Side-chain replacements in a minibinder against a phage head morphogenesis domain

We start with a 94-residue, four-helix minibinder modelled against a phage head morphogenesis domain-containing protein from Comamonas.

Target sequence: MFGLKKFFTKLVSTDEQASAEELPNQMPTVKVDKSRLTPAVKAQLKKDIASFAEIGKKNEAKVLATALEALNRGRDMAHLSSGLMTIDGMPKNCAHRITRLLVNRADVIMTVEHRLTLGMSEAKWIYAKAPCMHDPTNPSKADIKRDAAHSALDGKTFDIAKGMVVDGVATWPGFDEGCKCVSRTILPD

Starting binder: DEKEEDEILVFYIGFAYELMKENLEQFEEFVEGLKHFVEKEEADSPYAKDFYKLLDTLELKIYAQKKKDPELMEETKDEIIAQLNIIKFDIQNQ

Modelled complex:
């Protein structure tokens, strides 16, 4: 990890016009094309928001609107996390966990749909060697089973519209809470 | 270490701004170097998922550049910055 700064500094600073200005302490804001906030993305967010006891039933619509705004702002995680704390008054660690799940699941769907519009229908399942576990130091029996099943998928090509069936349920790399797997898109020649 | 995490964050923020300016040279060499670094030095890192996901998007940008597709080049630029937002959040809130 710590060698990354030296590696990337050469790439970033080769422009002779490199600014003398201090870098901002926040990521730049980008706008995501609103067409990528598809009905499937919205349906997943709505379902996931409803699953959290920490989100009051009367606040679900506000949370959904905040999540969609965060996605429209280029996956502005801090905006959603701050909104959860303001709207429902939840602790930061809870807001962080819920934000990560909401955005990560939406991101999987957005990525799949985007790749499909580009004609890229296949990917390889990558088991990143970080275990697919909520807590690797004290894993549950369910997490051990999931990790073993996902490890067995490493390197397999799959149809990104369908995902892979694990224990009778379709899933995608990074979709399940605790999953550390990723997709490697198969690009056309 | 908190100090090294701050250095990594400063780098990612700087990378995002240079990407917004389309001010990255030797981008393909950079992507290959990052892939090697992640696979050899960070394979068991708690951030490995984030790095591999970023690599997938970076490879799509290389594809867009090779196809000379300006619309896809812009879309992949925005997607990379969005992935960097996720990485930043993960590092700051681990």
């Amino acid at each position: 990890m710590f060698g990354l700064k030296k590696f990337f500094t050469k790439l970033v600073s080769t422009d002779e016009q490199a600014s003398a200005e201090e870098l901002p302490n926040q990521m730049p804001t980008v706008k995501v094309d609103k067409s990528r906030l598809t009905p499937a993305v919205k349906a997943q967010l709505k379902k996931d928001i409803a699953s959290f006891a920490e989100i009051g039933k009367k606040n679900e619509a506000k949370v959904l609107a905040t999540a969609l705004e965060a996605l429209n702002r280029g996956r502005d995680m801090a905006h959603l996390s701050s909104g959860l704390m303001t709207i429902d008054g939840m602790p930061k660690n809870c807001a962080h966990r819920i934000t990560r799940l909401l955005v990560n699941r939406a991101d999987v769907i957005m990525t799949v749909e985007h790749r499909l519009t580009l004609g890229m229908s296949e990917a390889k399942w990558i088991y990143a060697k970080a275990p697919c576990m909520h807590d690797p130091t004290n894993p549950s029996k369910a997490d051990i089973k999931r990790d073993a099943a996902h490890s067995a998928l490493d390197g397999k090509t799959f149809d990104i519209a369908k995902g892979m069936v694990v224990d009778g349920v379709a899933t995608w790399p990074g979709f399940d809470e605790g999953c550390k797997c990723v997709s490697r898109t198969i690009l056309p020649d | 270490d908190e100090k090294e995490e701050d250095e990594i964050l400063v780098f990612y923020i700087g990378f995002a701004y240079e990407l917004m300016k389309e001010n990255l040279e030797q981008f393909e060499e950079f992507v290959e170097g990052l892939k090697h670094f992640v696979e050899k030095e960070e394979a068991d890192s708690p951030y490995a998922k984030d790095f591999y996901k970023l690599l997938d998007t970076l490879e799509l940008k290389i594809y867009a550049q090779k196809k000379k597709d300006p619309e896809l080049m812009e879309e992949t630029k925005d997607e990379i910055i969005a992935q960097l937002n996720i990485i930043k959040f993960d590092i700051q809130n681990q």

The binder's first two helices meet the target's N-terminal region. Its third lies across target strand residues Val182 to Thr185, and its fourth reaches the surface around target Met77 and His96. Every structure and binding effect here, however plausible, is a prediction and not a measurement. We compare each variant with the template, the best design so far.

We begin with p.Phe30Tyr/p.Phe89Thr. Binder Phe30 rests on target Phe7, Phe8 and Leu11, while Phe89 lies against target Met77, Ala78, Ser81, His96 and Thr99. This variant is a poorer predicted binder. Tyr30 loses target Phe7, and Thr89 keeps only Met77. Threonine is probably too small for that site, though the change at 30 may also contribute.

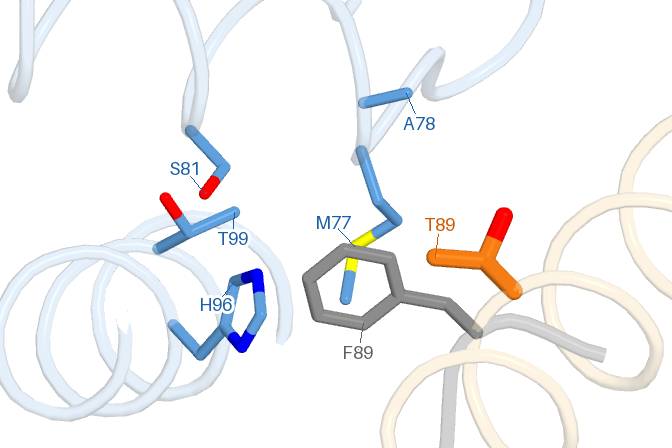
Replacement p.Phe89Thr near target Met77, Ala78, Ser81, His96 and Thr99, with the old side chain gray, the new one orange and target residues blue. Throughout, dashed lines are the polar contacts of just the one model drawn; some don't hold up in repeat predictions, and the text doesn't count them.

In p.Phe15Gly/p.Lys88Glu, neither original residue has a lasting hold on the target. Computed binding is about the same. The pose shifts, with Gly15 grazing target Leu23 and Pro24, and Glu88 grazing Met27. Contacts gained along the first helix may offset packing lost by binder Phe30 and Phe51.

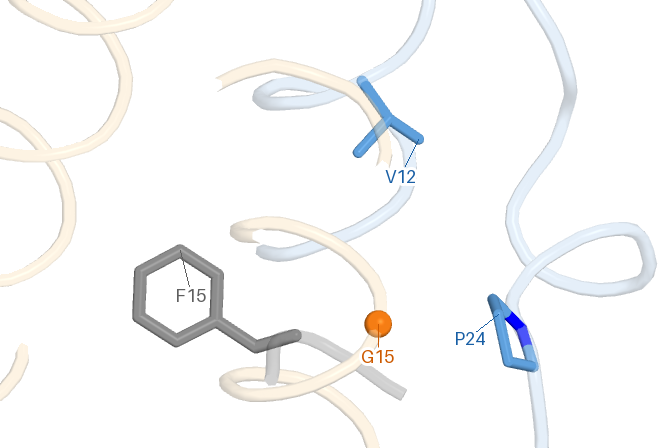
Replacement p.Phe15Gly beside target Val12 and Pro24.

Next comes p.Ile13Lys/p.Asp56Asn. Binder Ile13 only brushes target Pro24; Asp56 forms a salt bridge with target Arg115 and hydrogen-bonds to Thr185. The pair is predicted to strengthen binding and becomes the template. Lys13 lies along target Ala20 and Leu23, hydrogen-bonding to Asn25 and the backbone of Glu21 and Leu23. Asn56 trades its predecessor's partners for the target's Ser183 backbone and Arg184. Lysine's reach and amino group plausibly suit the exposed loop backbone, but we cannot separate the two effects.

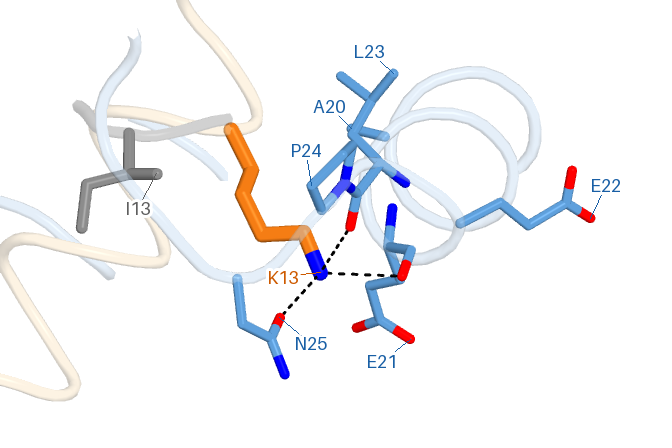
Replacement p.Ile13Lys near target Ala20 to Asn25, with the old binder laid onto the new pose.

With p.Lys13Arg/p.Lys49Ala we alter that loop contact and Lys49, which lies on target Lys180 and Val182 and bonds to the Cys179 backbone. Predicted binding hardly moves. Arg13 bonds to target Asn25 and the Pro24 backbone, while Ala49 keeps only Lys180. Either long hydrogen-bond donor seems acceptable at 13.

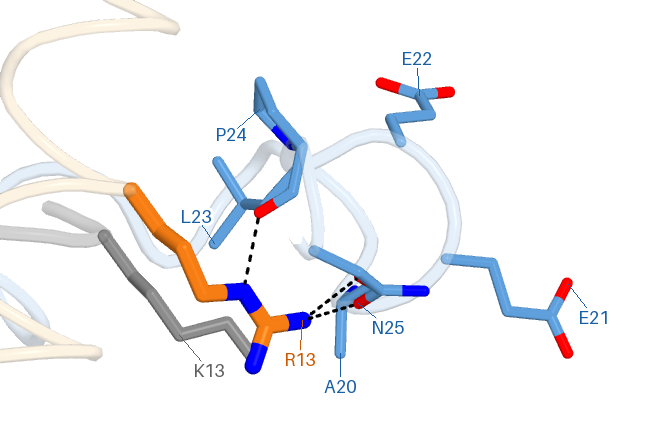
Replacement p.Lys13Arg near target Ala20 to Asn25.

Now consider p.Tyr63Ile/p.Ile86Trp. Binder Tyr63 covers target Met120, Leu187 and Pro188, and Ile86 sits against target Arg75 and Met77. Computed binding goes down sharply. Ile63 retains only Leu187, while Trp86 leaves Arg75 and reaches target Val103 and Asn104. Lost aromatic coverage, excess bulk at 86, or both could be responsible.

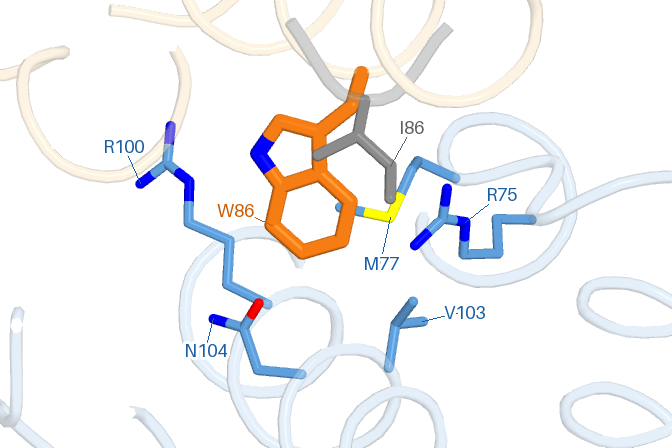
Replacement p.Ile86Trp among target Arg75, Met77, Arg100, Val103 and Asn104.

Variant p.Lys49Gln/p.Ala82Gln changes Lys49, at target Cys179, Lys180 and Val182, and Ala82, which touches target Gly74 and Arg75. It is predicted to bind about as well as the template. Gln49 adds a bond to the target's Cys181 backbone; Gln82 bonds to Arg75 and reaches Val30. The new bonds may merely repay the cost of shedding water.

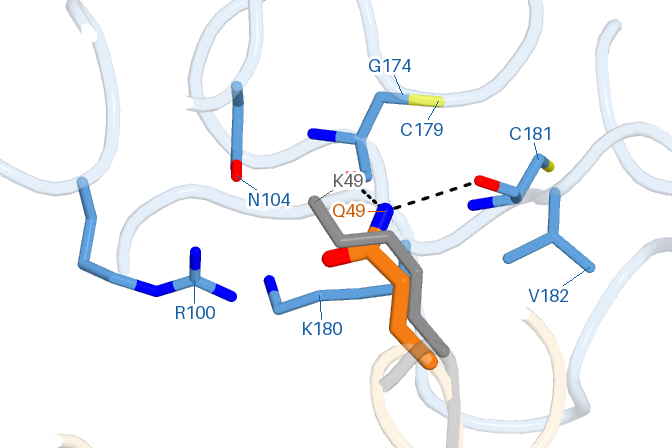
Replacement p.Lys49Gln near target Gly174 and Cys179 to Val182.

In p.Glu7Asp/p.Ile91Tyr, the outgoing Glu7 touches target Phe2 and Lys5, and Ile91 touches target Met1. The prediction is essentially unchanged. The shorter Asp7 keeps only Lys5, and Tyr91 still meets Met1, suggesting some latitude around the target's N-terminus.

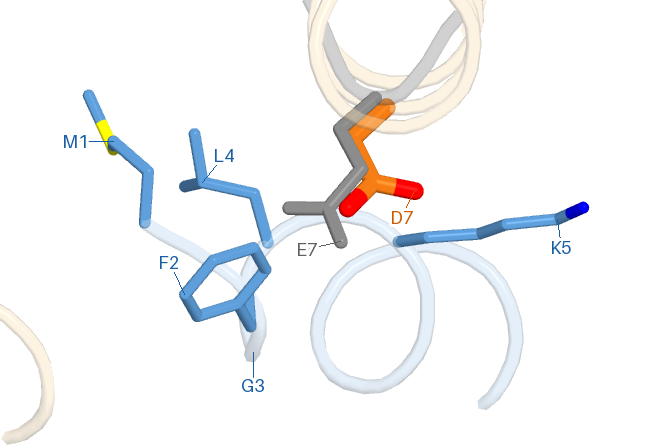
Replacement p.Glu7Asp beside target Met1 to Lys5.

We turn to p.Lys21Gly/p.Lys53Trp. Binder Lys21 pairs with target Glu16, while Lys53 pairs with target Asp107 and touches Val182. These replacements are predicted to impair binding. Gly21 has no stable partner, and Trp53 lies against Asp107 without balancing its charge. Losing the salt bridges is a likely cause.

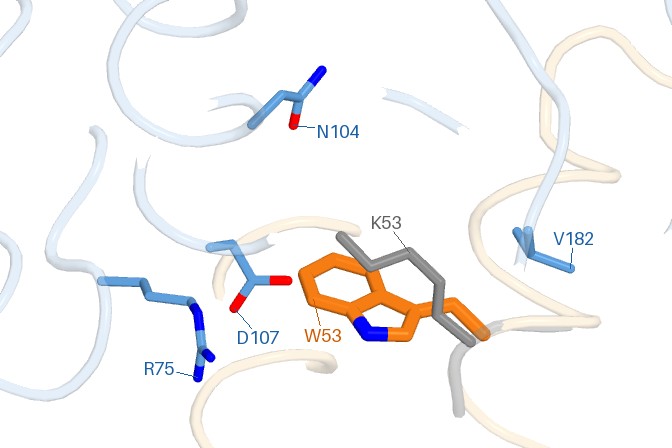
Replacement p.Lys53Trp among target Arg75, Asn104, Asp107 and Val182.

Take p.Glu42Pro/p.Phe89Trp. Binder Glu42 touches target Met1, and Phe89 occupies its site around target Met77 and His96, now including Arg100. Computed binding stays roughly level. Pro42 loses contact, while Trp89 rests on target Met77, Ala78, His96 and Arg100. The site appears to accommodate a larger ring, though opposing effects could be cancelling.

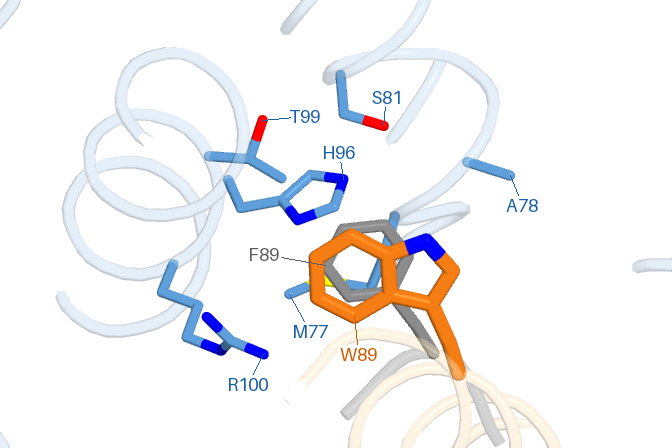
Replacement p.Phe89Trp among target Met77, Ala78, Ser81, His96, Thr99 and Arg100.

In p.Glu7Gln/p.Glu75Leu, we replace Glu7, at target Phe2 and Lys5, and Glu75, which hydrogen-bonds to target His114. The variant is predicted to bind worse. Gln7 bonds to the Phe2 backbone but leaves Lys5. Leu75 touches His114 but cannot hydrogen-bond to it, and binder Glu79 loses its salt bridge to target Arg115. Disruption of this polar patch may explain the decline.

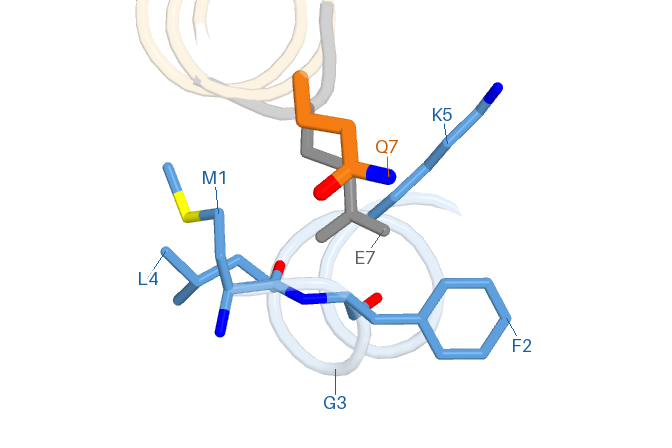
Replacement p.Glu7Gln beside target Met1 to Lys5.

Next is p.Val10Ala/p.Leu84Phe. Binder Val10 nestles against target Lys5 and Phe8, whereas Leu84 scarcely reaches target Met27. There is no clear change in predicted binding. Ala10 only skims Phe8 and Phe84 settles onto Met27, so a packing loss may be balanced by a gain.

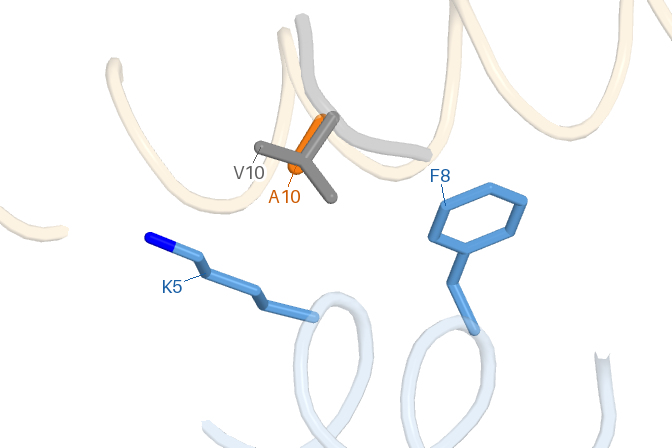
Replacement p.Val10Ala beside target Lys5 and Phe8.

Variant p.Leu34Phe/p.Phe89Trp changes Leu34, which touches target Phe7, and Phe89, in its site around target Met77 and His96. It is a better predicted binder and becomes the template. Phe34 stays on Phe7, Trp89 meets target Met77, Ala78, His96 and Arg100, and binder Asp6 gains a salt bridge to target Lys5. Aromatic packing at 34 may help. Since Trp89 brought no net gain alongside Pro42, however, we can credit only the pair.

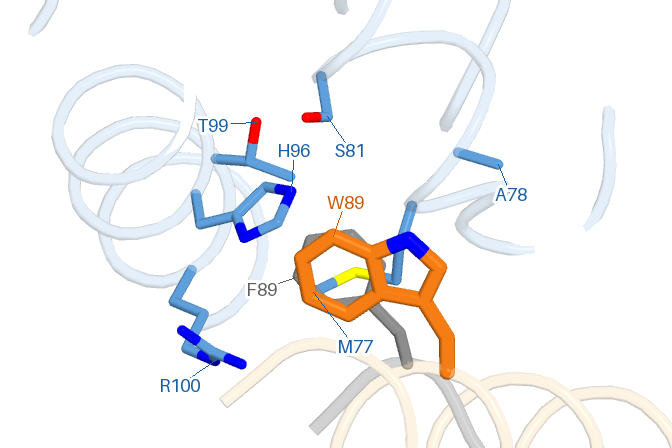
Replacement p.Phe89Trp among target Met77, Ala78, Ser81, His96, Thr99 and Arg100.

For p.Met20Thr/p.Ala82Ile, the old Met20 lies on target Leu23, and Ala82 on target Val30 and Gly74. Computed binding holds about steady. Thr20 loses contact, while Ile82 adds target Arg75. As with glutamine, position 82 seems to accept extra bulk without evident benefit.

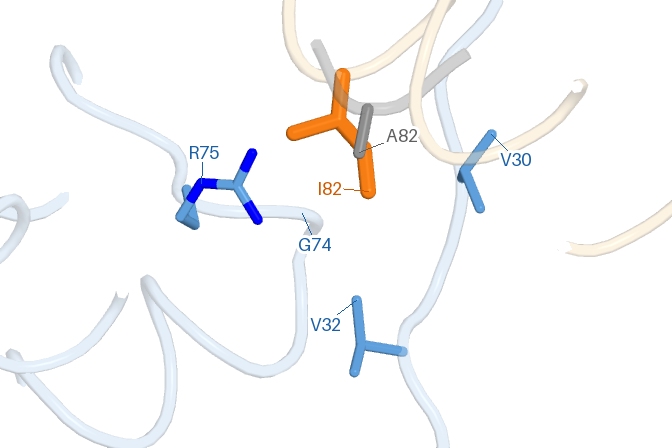
Replacement p.Ala82Ile near target Val30, Val32, Gly74 and Arg75.

In p.Lys21Asn/p.Gln83Asp, Lys21 starts out paired with target Glu16, and Gln83 just grazes target Arg75. The variant is a comparable predicted binder. Asn21 loses its partner, while Asp83 forms a salt bridge with Arg75. Either the bridges compensate for each other, or Lys21 matters little and the earlier decline owed more to Trp53.

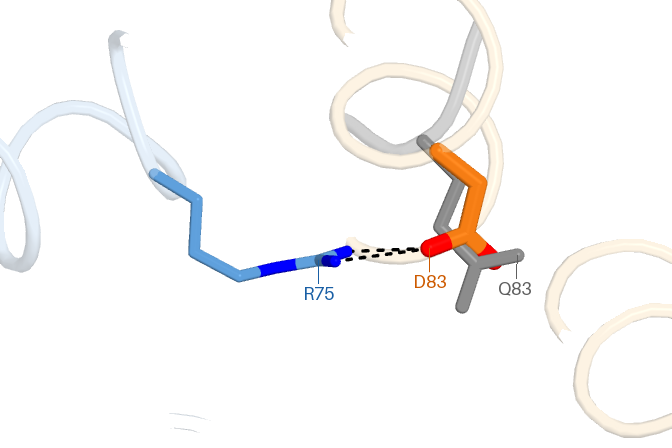
Replacement p.Gln83Asp beside target Arg75.

With p.Glu7Ala/p.Phe37Gln, we replace Glu7, bonded to the target's Leu4 and Lys5 backbone, and Phe37, which covers target Gly3, Leu4 and Phe7. Predicted binding is much the same. Ala7 touches target Met1 and Lys5, while Gln37 preserves the packing and bonds to the Gly3 backbone. Position 7 apparently needs no charge, which points tentatively to Leu75 in the earlier loss with Gln7.

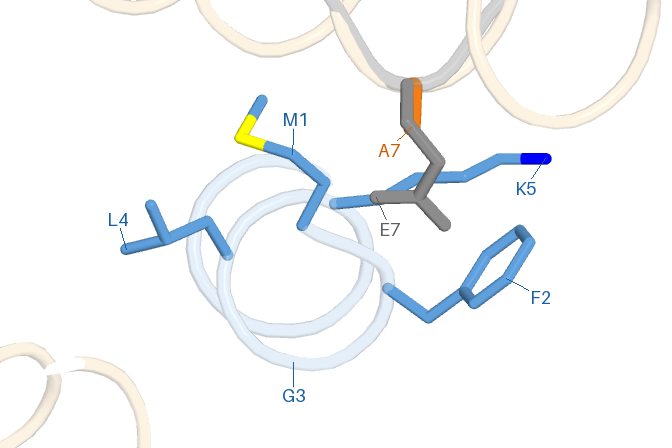
Replacement p.Glu7Ala beside target Met1 to Lys5.

The best design overall carries p.Ile13Lys/p.Leu34Phe/p.Asp56Asn/p.Phe89Trp. It is predicted to bind far better than the starting design, with a confidently modelled interface.

Final binder: DEKEEDEILVFYKGFAYELMKENLEQFEEFVEGFKHFVEKEEADSPYAKDFYKLLNTLELKIYAQKKKDPELMEETKDEIIAQLNIIKWDIQNQ

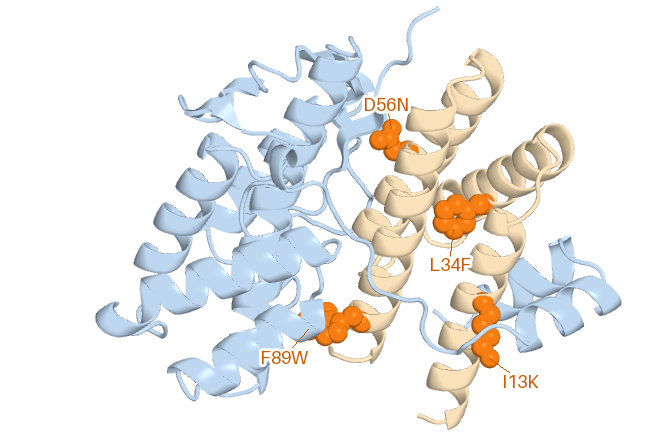
The final complex, with the target pale blue, the binder pale orange and side chains that differ from the start as orange spheres.

So what does this target want? Every variant pairs two replacements, so each lesson is an inference. The predictions favor aromatic binder residues on separate patches: phenylalanines at 30 and 34 against target Phe7, tyrosine at 63 over target Met120, Leu187 and Pro188, and a large ring at 89 between target Met77 and His96. They also favor keeping the moderately sized isoleucine at 86.

Among polar binder positions, they favor lysine or arginine at 13 for the target loop around Leu23, with asparagine at 56 beside the target's Thr185 strand. Lysine at 53 complements target Asp107, and glutamate at 75 hydrogen-bonds to target His114. Binder positions 7, 49 and 82 look more permissive. The predictions argue against shrinking the rings at 63 or 89, putting tryptophan at 53 or 86, and making 75 hydrophobic.